The starting design was a 68-residue minibinder aimed at a CheW-like domain-containing protein from Sandaracinus amylolyticus.

Target sequence: MSRVVLLSHDGVRCALPASQVVRASGSGSDDERPVALFRREPDASVRDVRSLWVRTGAGERRVDCAEARFDWLSEERLFALPDLLRDAMALPHVVGVAEMDDVGLVWLVDLDLFSGSSAR

Starting binder sequence: MKIKIFLEIEYEKESPKSLKIILEAKNENGEIIKLELEENDLSKEERKKKIKEFLEKAEKEVEKLEKQ

Folding the sequences together gives this model.
């Protein structure tokens, strides 16, 4: 069982290790561009009004999200992505999926594997 | 190859039975596969099994798409 932060980013629910979150802030600042964790077109109806500062393999980055909360993730609820799917997605930081009781299926993200350029 | 994956599951508090997973993949030639799993009235163990089976099927289908 590990502690995670459960969040919605670009309308996509995901969980990342709590140890990778440095700090949180209210609304995002315009002084640095936030990163995109997934390859999604921006959706004006998505309101990512909170910011998390996270430690990644490419340094400290800002992730904008709609909601963020701590939760616990047991290993029995993890489903690793098969290697071929991971390779084909070309999103190395997306390592699996997890089933969270009150939310459903979410992406499992490991930001130590974030390269910084894969979002574009 | 570039792949776009959209993954969604619906989970109702009164009835955690629904499962909907969609995977859409597109290669650089514009060929598209779309895999969809939608089930209702699944037990917790049945949902685990269906999720695993879906991911395995998705891997096989993506493999075919990459070998073109």
């Amino acid at each position: 069982m590990s502690r995670v932060v459960l969040l919605s980013h670009d309308g996509v629910r995901c969980a990342l290790p709590a140890s990778q979150v440095v700090r949180a802030s209210g609304s995002g600042s315009d002084d640095e561009r936030p990163v995109a964790l997934f390859r999604r077109e921006p959706d004006a109806s998505v309101r990512d009004v909170r910011s998390l500062w996270v430690r990644t393999g490419a340094g400290e980055r800002r992730v904008d999200c709609a909601e963020a909360r701590f939760d616990w993730l047991s290993e029995e609820r993890l489903f690793a992505l098969p290697d071929l799917l991971r390779d084909a997605m070309a999103l190395p930081h997306v390592v699996g999926v997890a089933e969270m009781d009150d939310v459903g299926l979410v992406w499992l993200v490991d930001l130590d594997l974030f390269s910084g350029s894969s979002a574009r | 190859m570039k792949i776009k994956i959209f993954l969604e599951i619906e989970y109702e508090k009164e009835s955690p039975k629904s499962l909907k997973i969609i995977l859409e993949a597109k290669n650089e030639n514009g060929e598209i596969i779309k895999l969809e799993l939608e089930e209702n009235d699944l037990s917790k163990e049945e949902r685990k099994k269906k999720i695993k089976e879906f991911l395995e099927k998705a891997e096989k289908e993506v493999e075919k798409l990459e070998k073109q």

The binder met the target with two strands and a helix. On its first strand, I3, I5, L7 and I9 lay against target A88, M89, W107 and L105, respectively, while L23 on the second strand touched target L85. Along the binder's helix, K48 and I51 covered target F79, and L55, A58, E59, V62 and E63 lined the target's P82, L84 and L85. At this largely nonpolar interface, binder R47 formed a salt bridge with target E99, and binder K44 sat near the like-charged target R77.

All structures and binding changes here came from a prediction model's assessment of each variant's interface, not from measurement. Each trial was made on, and compared with, the best design up to that point, called the template.

## Trial 1: R47->Y and A58->V

The helix swaps R47->Y and A58->V together lowered computed binding. R47 had paired with target E99 and A58 had rested against target L85, but the variant could not be placed reliably. Tyrosine lacks the positive charge and valine needs more room, so either might have been responsible. Neither was kept.

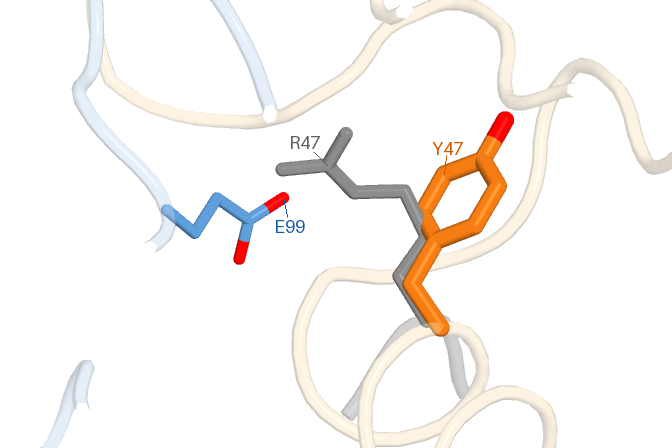
R47->Y near target E99, with the variant laid onto the earlier pose; the old side chain is gray, the new one orange and target residues blue. Here and below, any dashes link polar atoms that lie close in one sampled model; the discussion ignores those that don't recur across predictions.

## Trial 2: L19->F

L19->F, on the second strand, was predicted to bind more tightly. The leucine had made no consistent target contact, whereas the larger phenylalanine reached target L105. Elsewhere, binder I9 left L105, F6 met target A90, and I5 gained backbone hydrogen bonds with target A88 and A90. The ring may have helped seat the first strand for this pairing. This variant became the template.

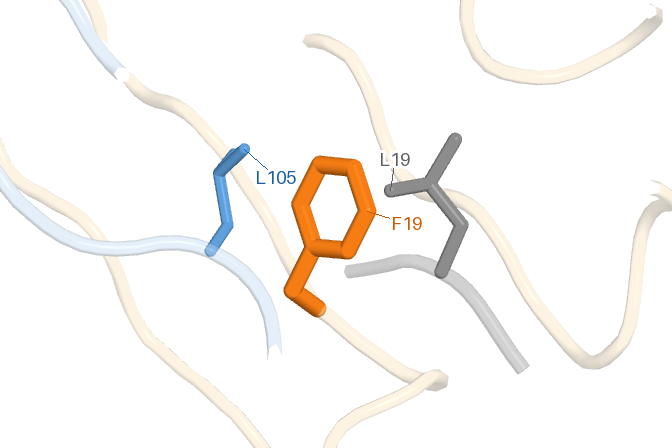
L19->F beside target L105.

## Trial 3: P16->A

The loop swap P16->A brought a predicted loss. Proline had leaned on target V103, while alanine touched D102 instead. Binder I9 and Y11 gained contacts, but I5 lost its backbone bonds and its contact with target L85. Proline's rigidity may have helped position the adjoining strand, and it stayed.

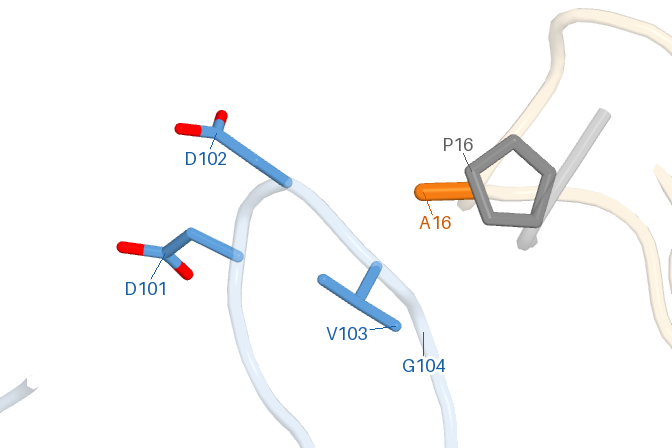
P16->A beside target D101, D102, V103 and G104.

## Trial 4: I21->V

Computed binding fell sharply with I21->V, on the second strand. Isoleucine had sat against target L105, and with valine the model found no dependable arrangement. Valine is only one carbon smaller, which suggests that a snug fit mattered here, against the target or within the binder's own core. The template kept I21.

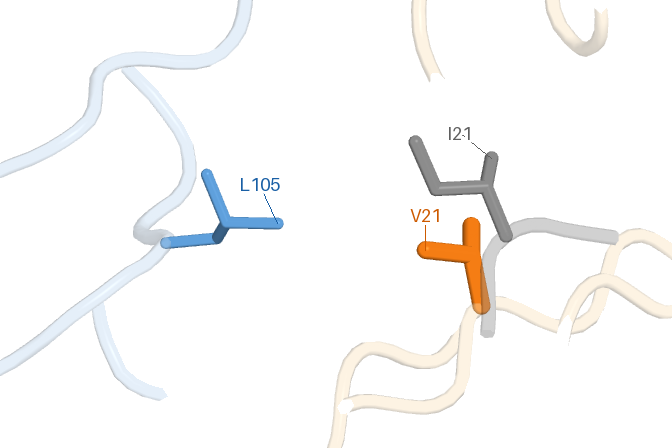
I21->V beside target L105.

## Trial 5: V62->Y and E63->T

Combining V62->Y and E63->T, late in the helix, was predicted to be deleterious. V62 had touched both target L84 and L85, but tyrosine held only L85. Threonine merely grazed L84, which E63 had lain against. Although binder I9 regained target L105, poorer coverage of L84 may explain the loss. The swaps could not be judged separately, and both were dropped.

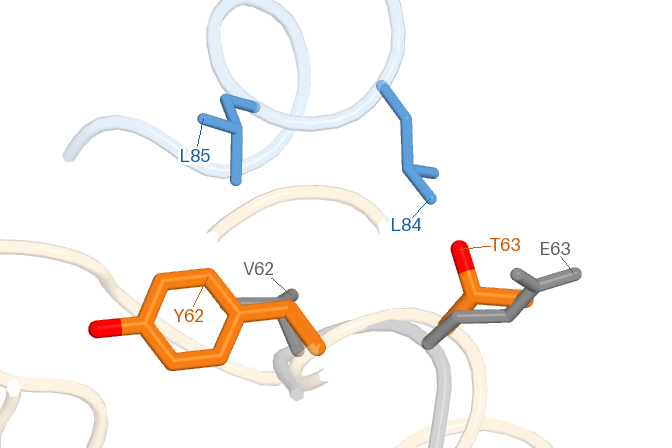
V62->Y and E63->T beside target L84 and L85.

## Trial 6: R47->I

R47->I, in the helix, produced a large predicted loss. Isoleucine could not replace the salt bridge to target E99, and no credible pose emerged. A short nonpolar side chain would leave that acid without its partner. This time the swap stood alone, pointing to a need for arginine itself, which was retained.

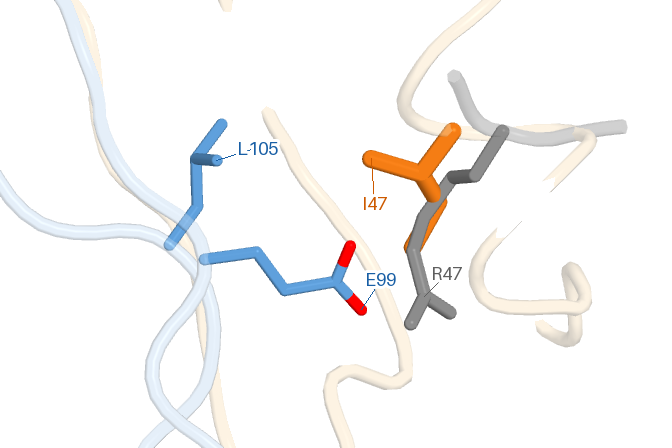
R47->I near target E99 and L105, with the variant laid onto the earlier pose.

## Trial 7: E8->G

E8->G, on the first strand, was predicted to be neutral. Glutamate had formed a salt bridge with target R40, whereas glycine only brushed target W107. That bridge apparently contributed little, as is common for charge pairs open to water. The template was unchanged.

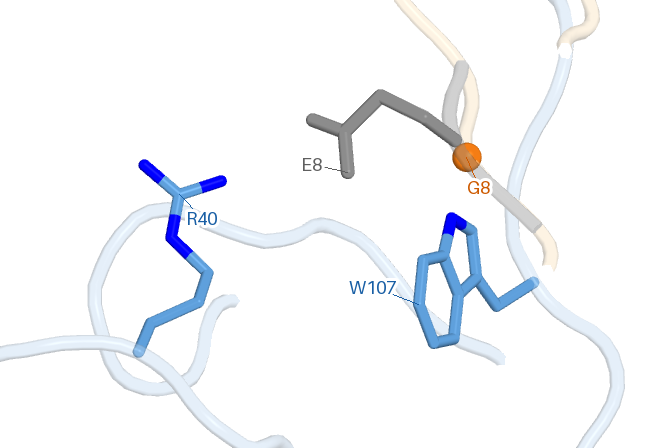
E8->G with target R40 and W107.

## Trial 8: E59->L

With the helix swap E59->L, the binder was predicted to bind much more weakly. Glutamate had lain across target P82 and L84. Leucine might seem a natural match for such nonpolar neighbors, yet the variant had no trustworthy placement. The old contacts did not explain the loss, and E59 stayed.

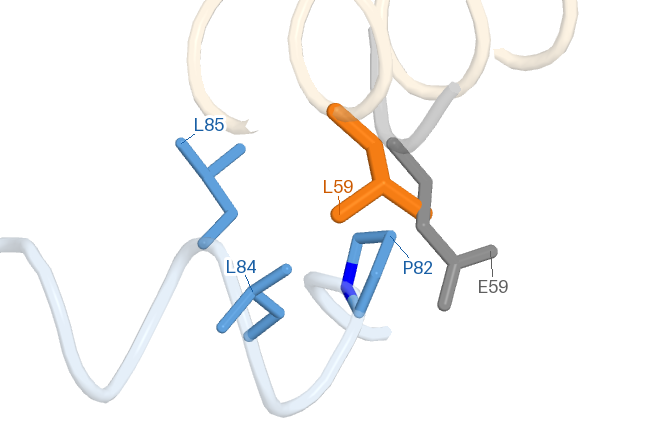
E59->L beside target P82, L84 and L85.

## Trial 9: L7->F

Computed binding held about level after L7->F, on the first strand. Leucine had touched target M89, and phenylalanine extended to V97 and W107 as well. The pocket evidently had room for a ring, but broader contact brought no clear advantage. The swap was not adopted.

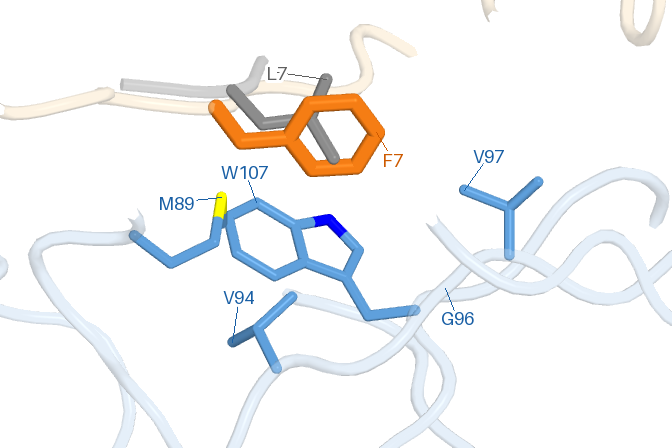
L7->F among target M89, V94, G96, V97 and W107.

## Trial 10: F6->Y

F6->Y, also on the first strand, raised computed binding. Both rings rested on target A90, so the contacts offered no clear explanation. Tyrosine's hydroxyl may simply have suited a partly exposed position while preserving the flat ring. Y6 joined F19 in the template.

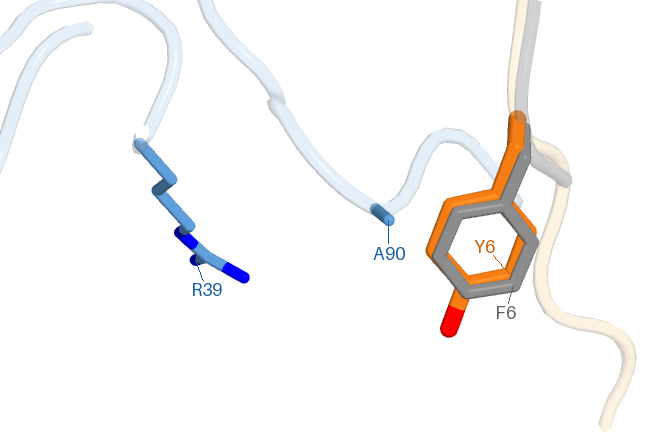
F6->Y beside target R39 and A90.

## Trial 11: E66->A

Near the end of the helix, E66->A made no appreciable difference to computed binding. Glutamate had only skimmed target L84, and alanine made no lasting contact. The position seemed to lie at the fringe of the interface, and the template remained as it was.

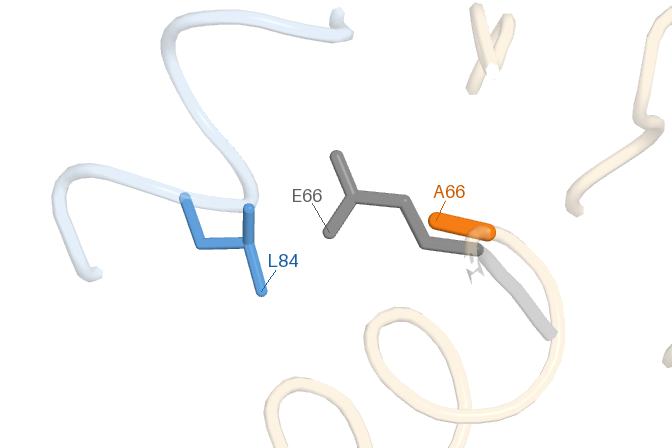
E66->A near target L84.

## Trial 12: Y6->K

Y6->K, on the first strand, sent computed binding down. Lysine gave up the tyrosine's contact with target A90. Binder L7 gained target W107, but I5's backbone bonds and E8's salt bridge disappeared. Since phenylalanine and tyrosine had both supported the strand pairing, a ring here probably steadied it better than a flexible, charged chain. Y6 was kept.

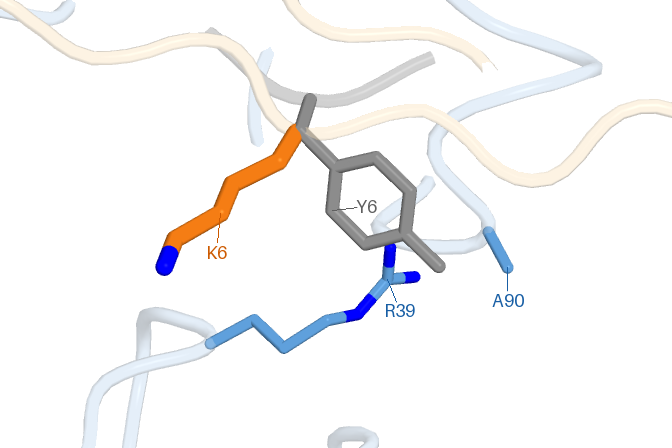
Y6->K beside target R39 and A90.

## Trial 13: I3->V and L7->Q

The first-strand swaps I3->V and L7->Q together gave a predicted gain. Valine drew back from target A88, while glutamine settled against target M89, V94 and W107, which leucine had only grazed in this template. Though polar at its tip, glutamine has a carbon stem that can lie along such residues.

Farther along the binder, Y11 and P16 gained hydrogen bonds to target R13, and S18 paired its backbone with target V103. In exchange, binder I9 left target V97, F19 left target L105, and K44 lost a salt bridge to target D101. The new hydrogen bonds may have outweighed these losses, but neither swap could be credited alone. Both entered the template.

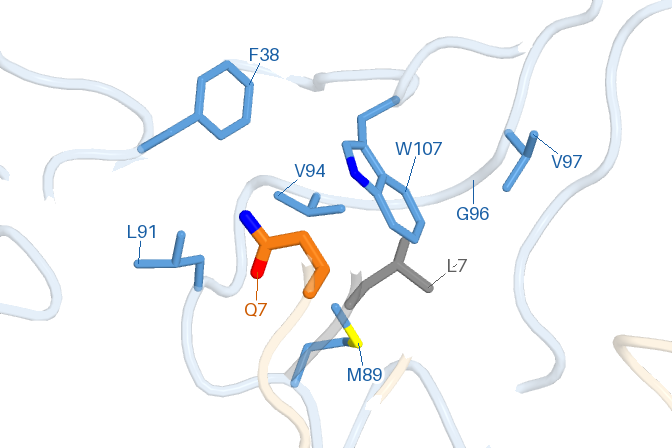
L7->Q among target F38, M89, L91, V94, G96, V97 and W107.

## Trial 14: K4->E

Reversing a first-strand charge with K4->E was predicted to be strongly deleterious. Lysine had made only glancing contact with target A88, and glutamate did likewise with A90. However, the binder moved, and V3 took over I5's contacts with target L85 and A88, including the backbone bond to A88. This suggested that the strand had slipped out of register, though the contacts did not reveal why. K4 stayed.

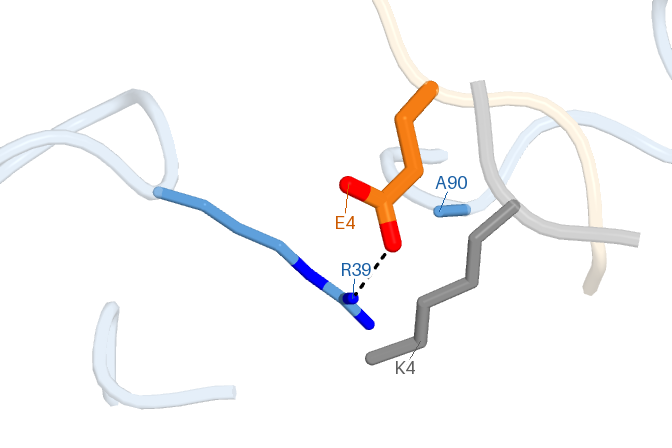
K4->E near target R39 and A90, with the old binder laid onto the new pose.

## Trial 15: R47->K

R47->K, in the helix, caused a steep drop in computed binding. Lysine preserved both the contact and the salt bridge with target E99, yet the pose changed, with binder I5 leaving target L85 and A88 for W107. Charge alone was apparently insufficient. Arginine's longer reach and broad, flat tip may have fixed a geometry that none of its replacements could, and it was retained.

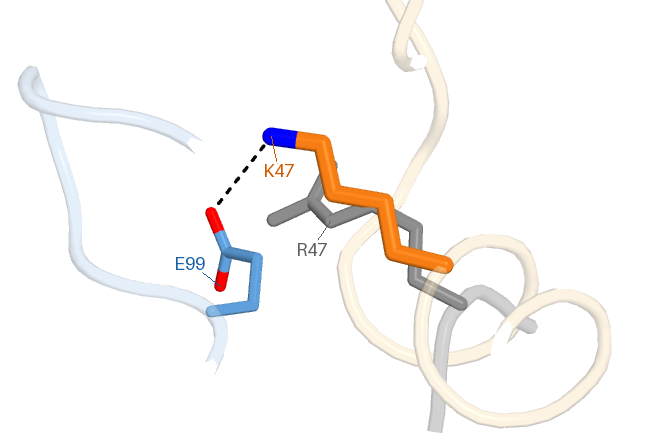
R47->K beside target E99.

## Trial 16: I5->A

A large predicted loss followed I5->A, on the first strand. Isoleucine had nestled among target L85, A88 and M89 while its backbone bonded to A88 and A90. Alanine touched only target W107 in a displaced pose, where binder V3 moved onto L85 and A88 and Y6 left A90. The bulky side chain had probably anchored the strand's register. The swap was discarded.

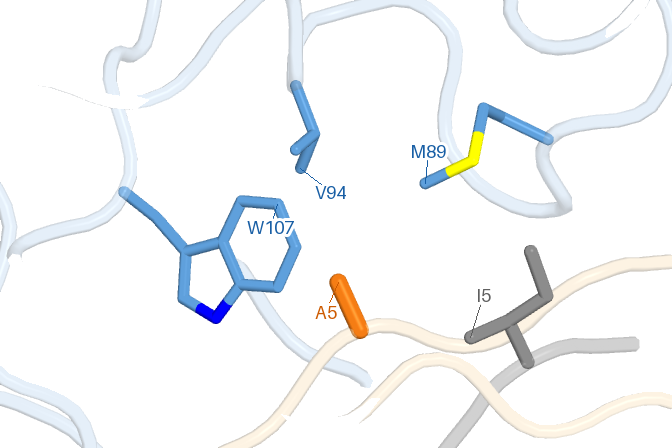
I5->A near target M89, V94 and W107, with the old binder laid onto the new pose.

## Trial 17: L23->Q

The second-strand variant L23->Q was predicted to bind far more weakly. Leucine had pressed against target W107, and with glutamine the complex could not be modelled with confidence. Position 23 was probably too enclosed for an amide, which needs hydrogen-bond partners when buried. The template kept its leucine.

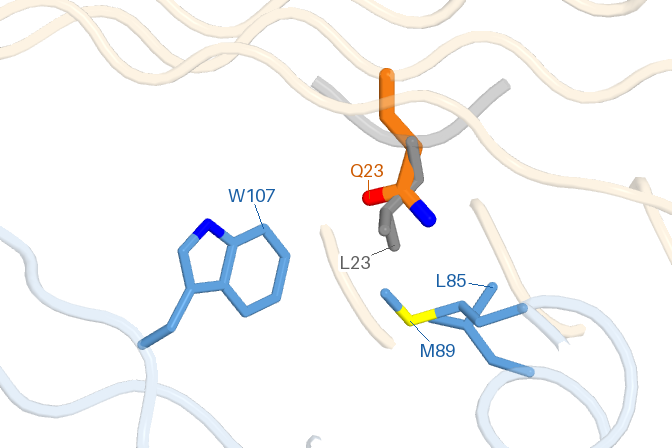
L23->Q among target L85, M89 and W107.

## Trial 18: E59->Q

Computed binding went down heavily with E59->Q, in the helix. Glutamine kept the contacts with target P82 and L84 and added hydrogen bonds to the backbone of D83, L84 and L85. Even so, the binder shifted, and V3 again displaced I5 from target L85 and A88. Leucine had also fared badly here, so the negative charge may have mattered, perhaps by favoring the start of the target's short helix. E59 was kept.

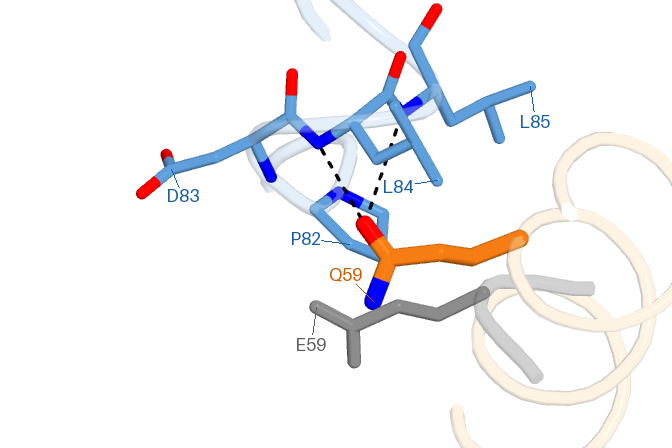
E59->Q beside target P82, D83, L84 and L85.

## The resulting design and what the target favors

The best design was the template from trial 13, carrying I3->V, F6->Y, L7->Q and L19->F. It was predicted to bind far more tightly than the start, with a confidently modelled interface.

Final binder sequence: MKVKIYQEIEYEKESPKSFKIILEAKNENGEIIKLELEENDLSKEERKKKIKEFLEKAEKEVEKLEKQ

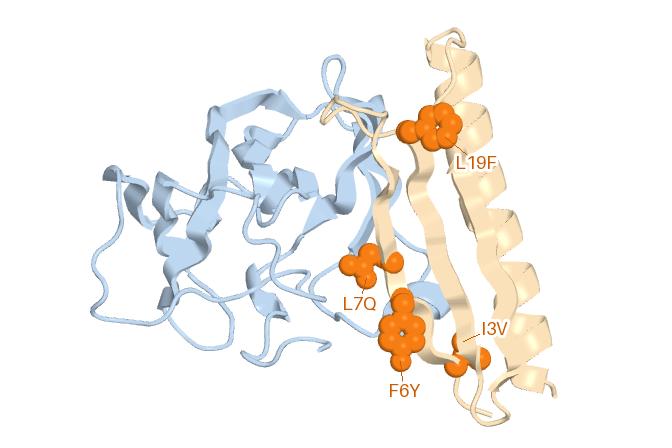
The final complex, with the target pale blue, the binder pale orange and side chains that differ from the start shown as orange spheres.

The predictions favored a first strand held in register against target A88 and A90, with a bulky nonpolar side chain like isoleucine at binder position 5 and an aromatic ring, preferably tyrosine, at 6. Position 7 accepted leucine or phenylalanine, and glutamine appeared in the best design alongside V3. On the second strand, they favored I21 and L23 covering target L105 and W107, with phenylalanine at 19, although its direct contact did not persist. The loop did better with proline at 16 and ended up hydrogen-bonded to target R13 and V103.

In the helix, the predictions specifically favored arginine at 47 opposite target E99, and glutamate at 59 over target P82 and L84. Binder I51, L55, A58 and V62 supplied nonpolar cover for target F79, P82, L84 and L85, but were not tested singly. Binder E8 and E66 appeared dispensable.

The changes to avoid were shrinking the binder's I5 or I21, making L23 polar, putting lysine at 6, reversing the charge of K4, and replacing R47 or E59 even with close relatives. Added contacts were a poor guide when they came at the expense of I5's place on the target.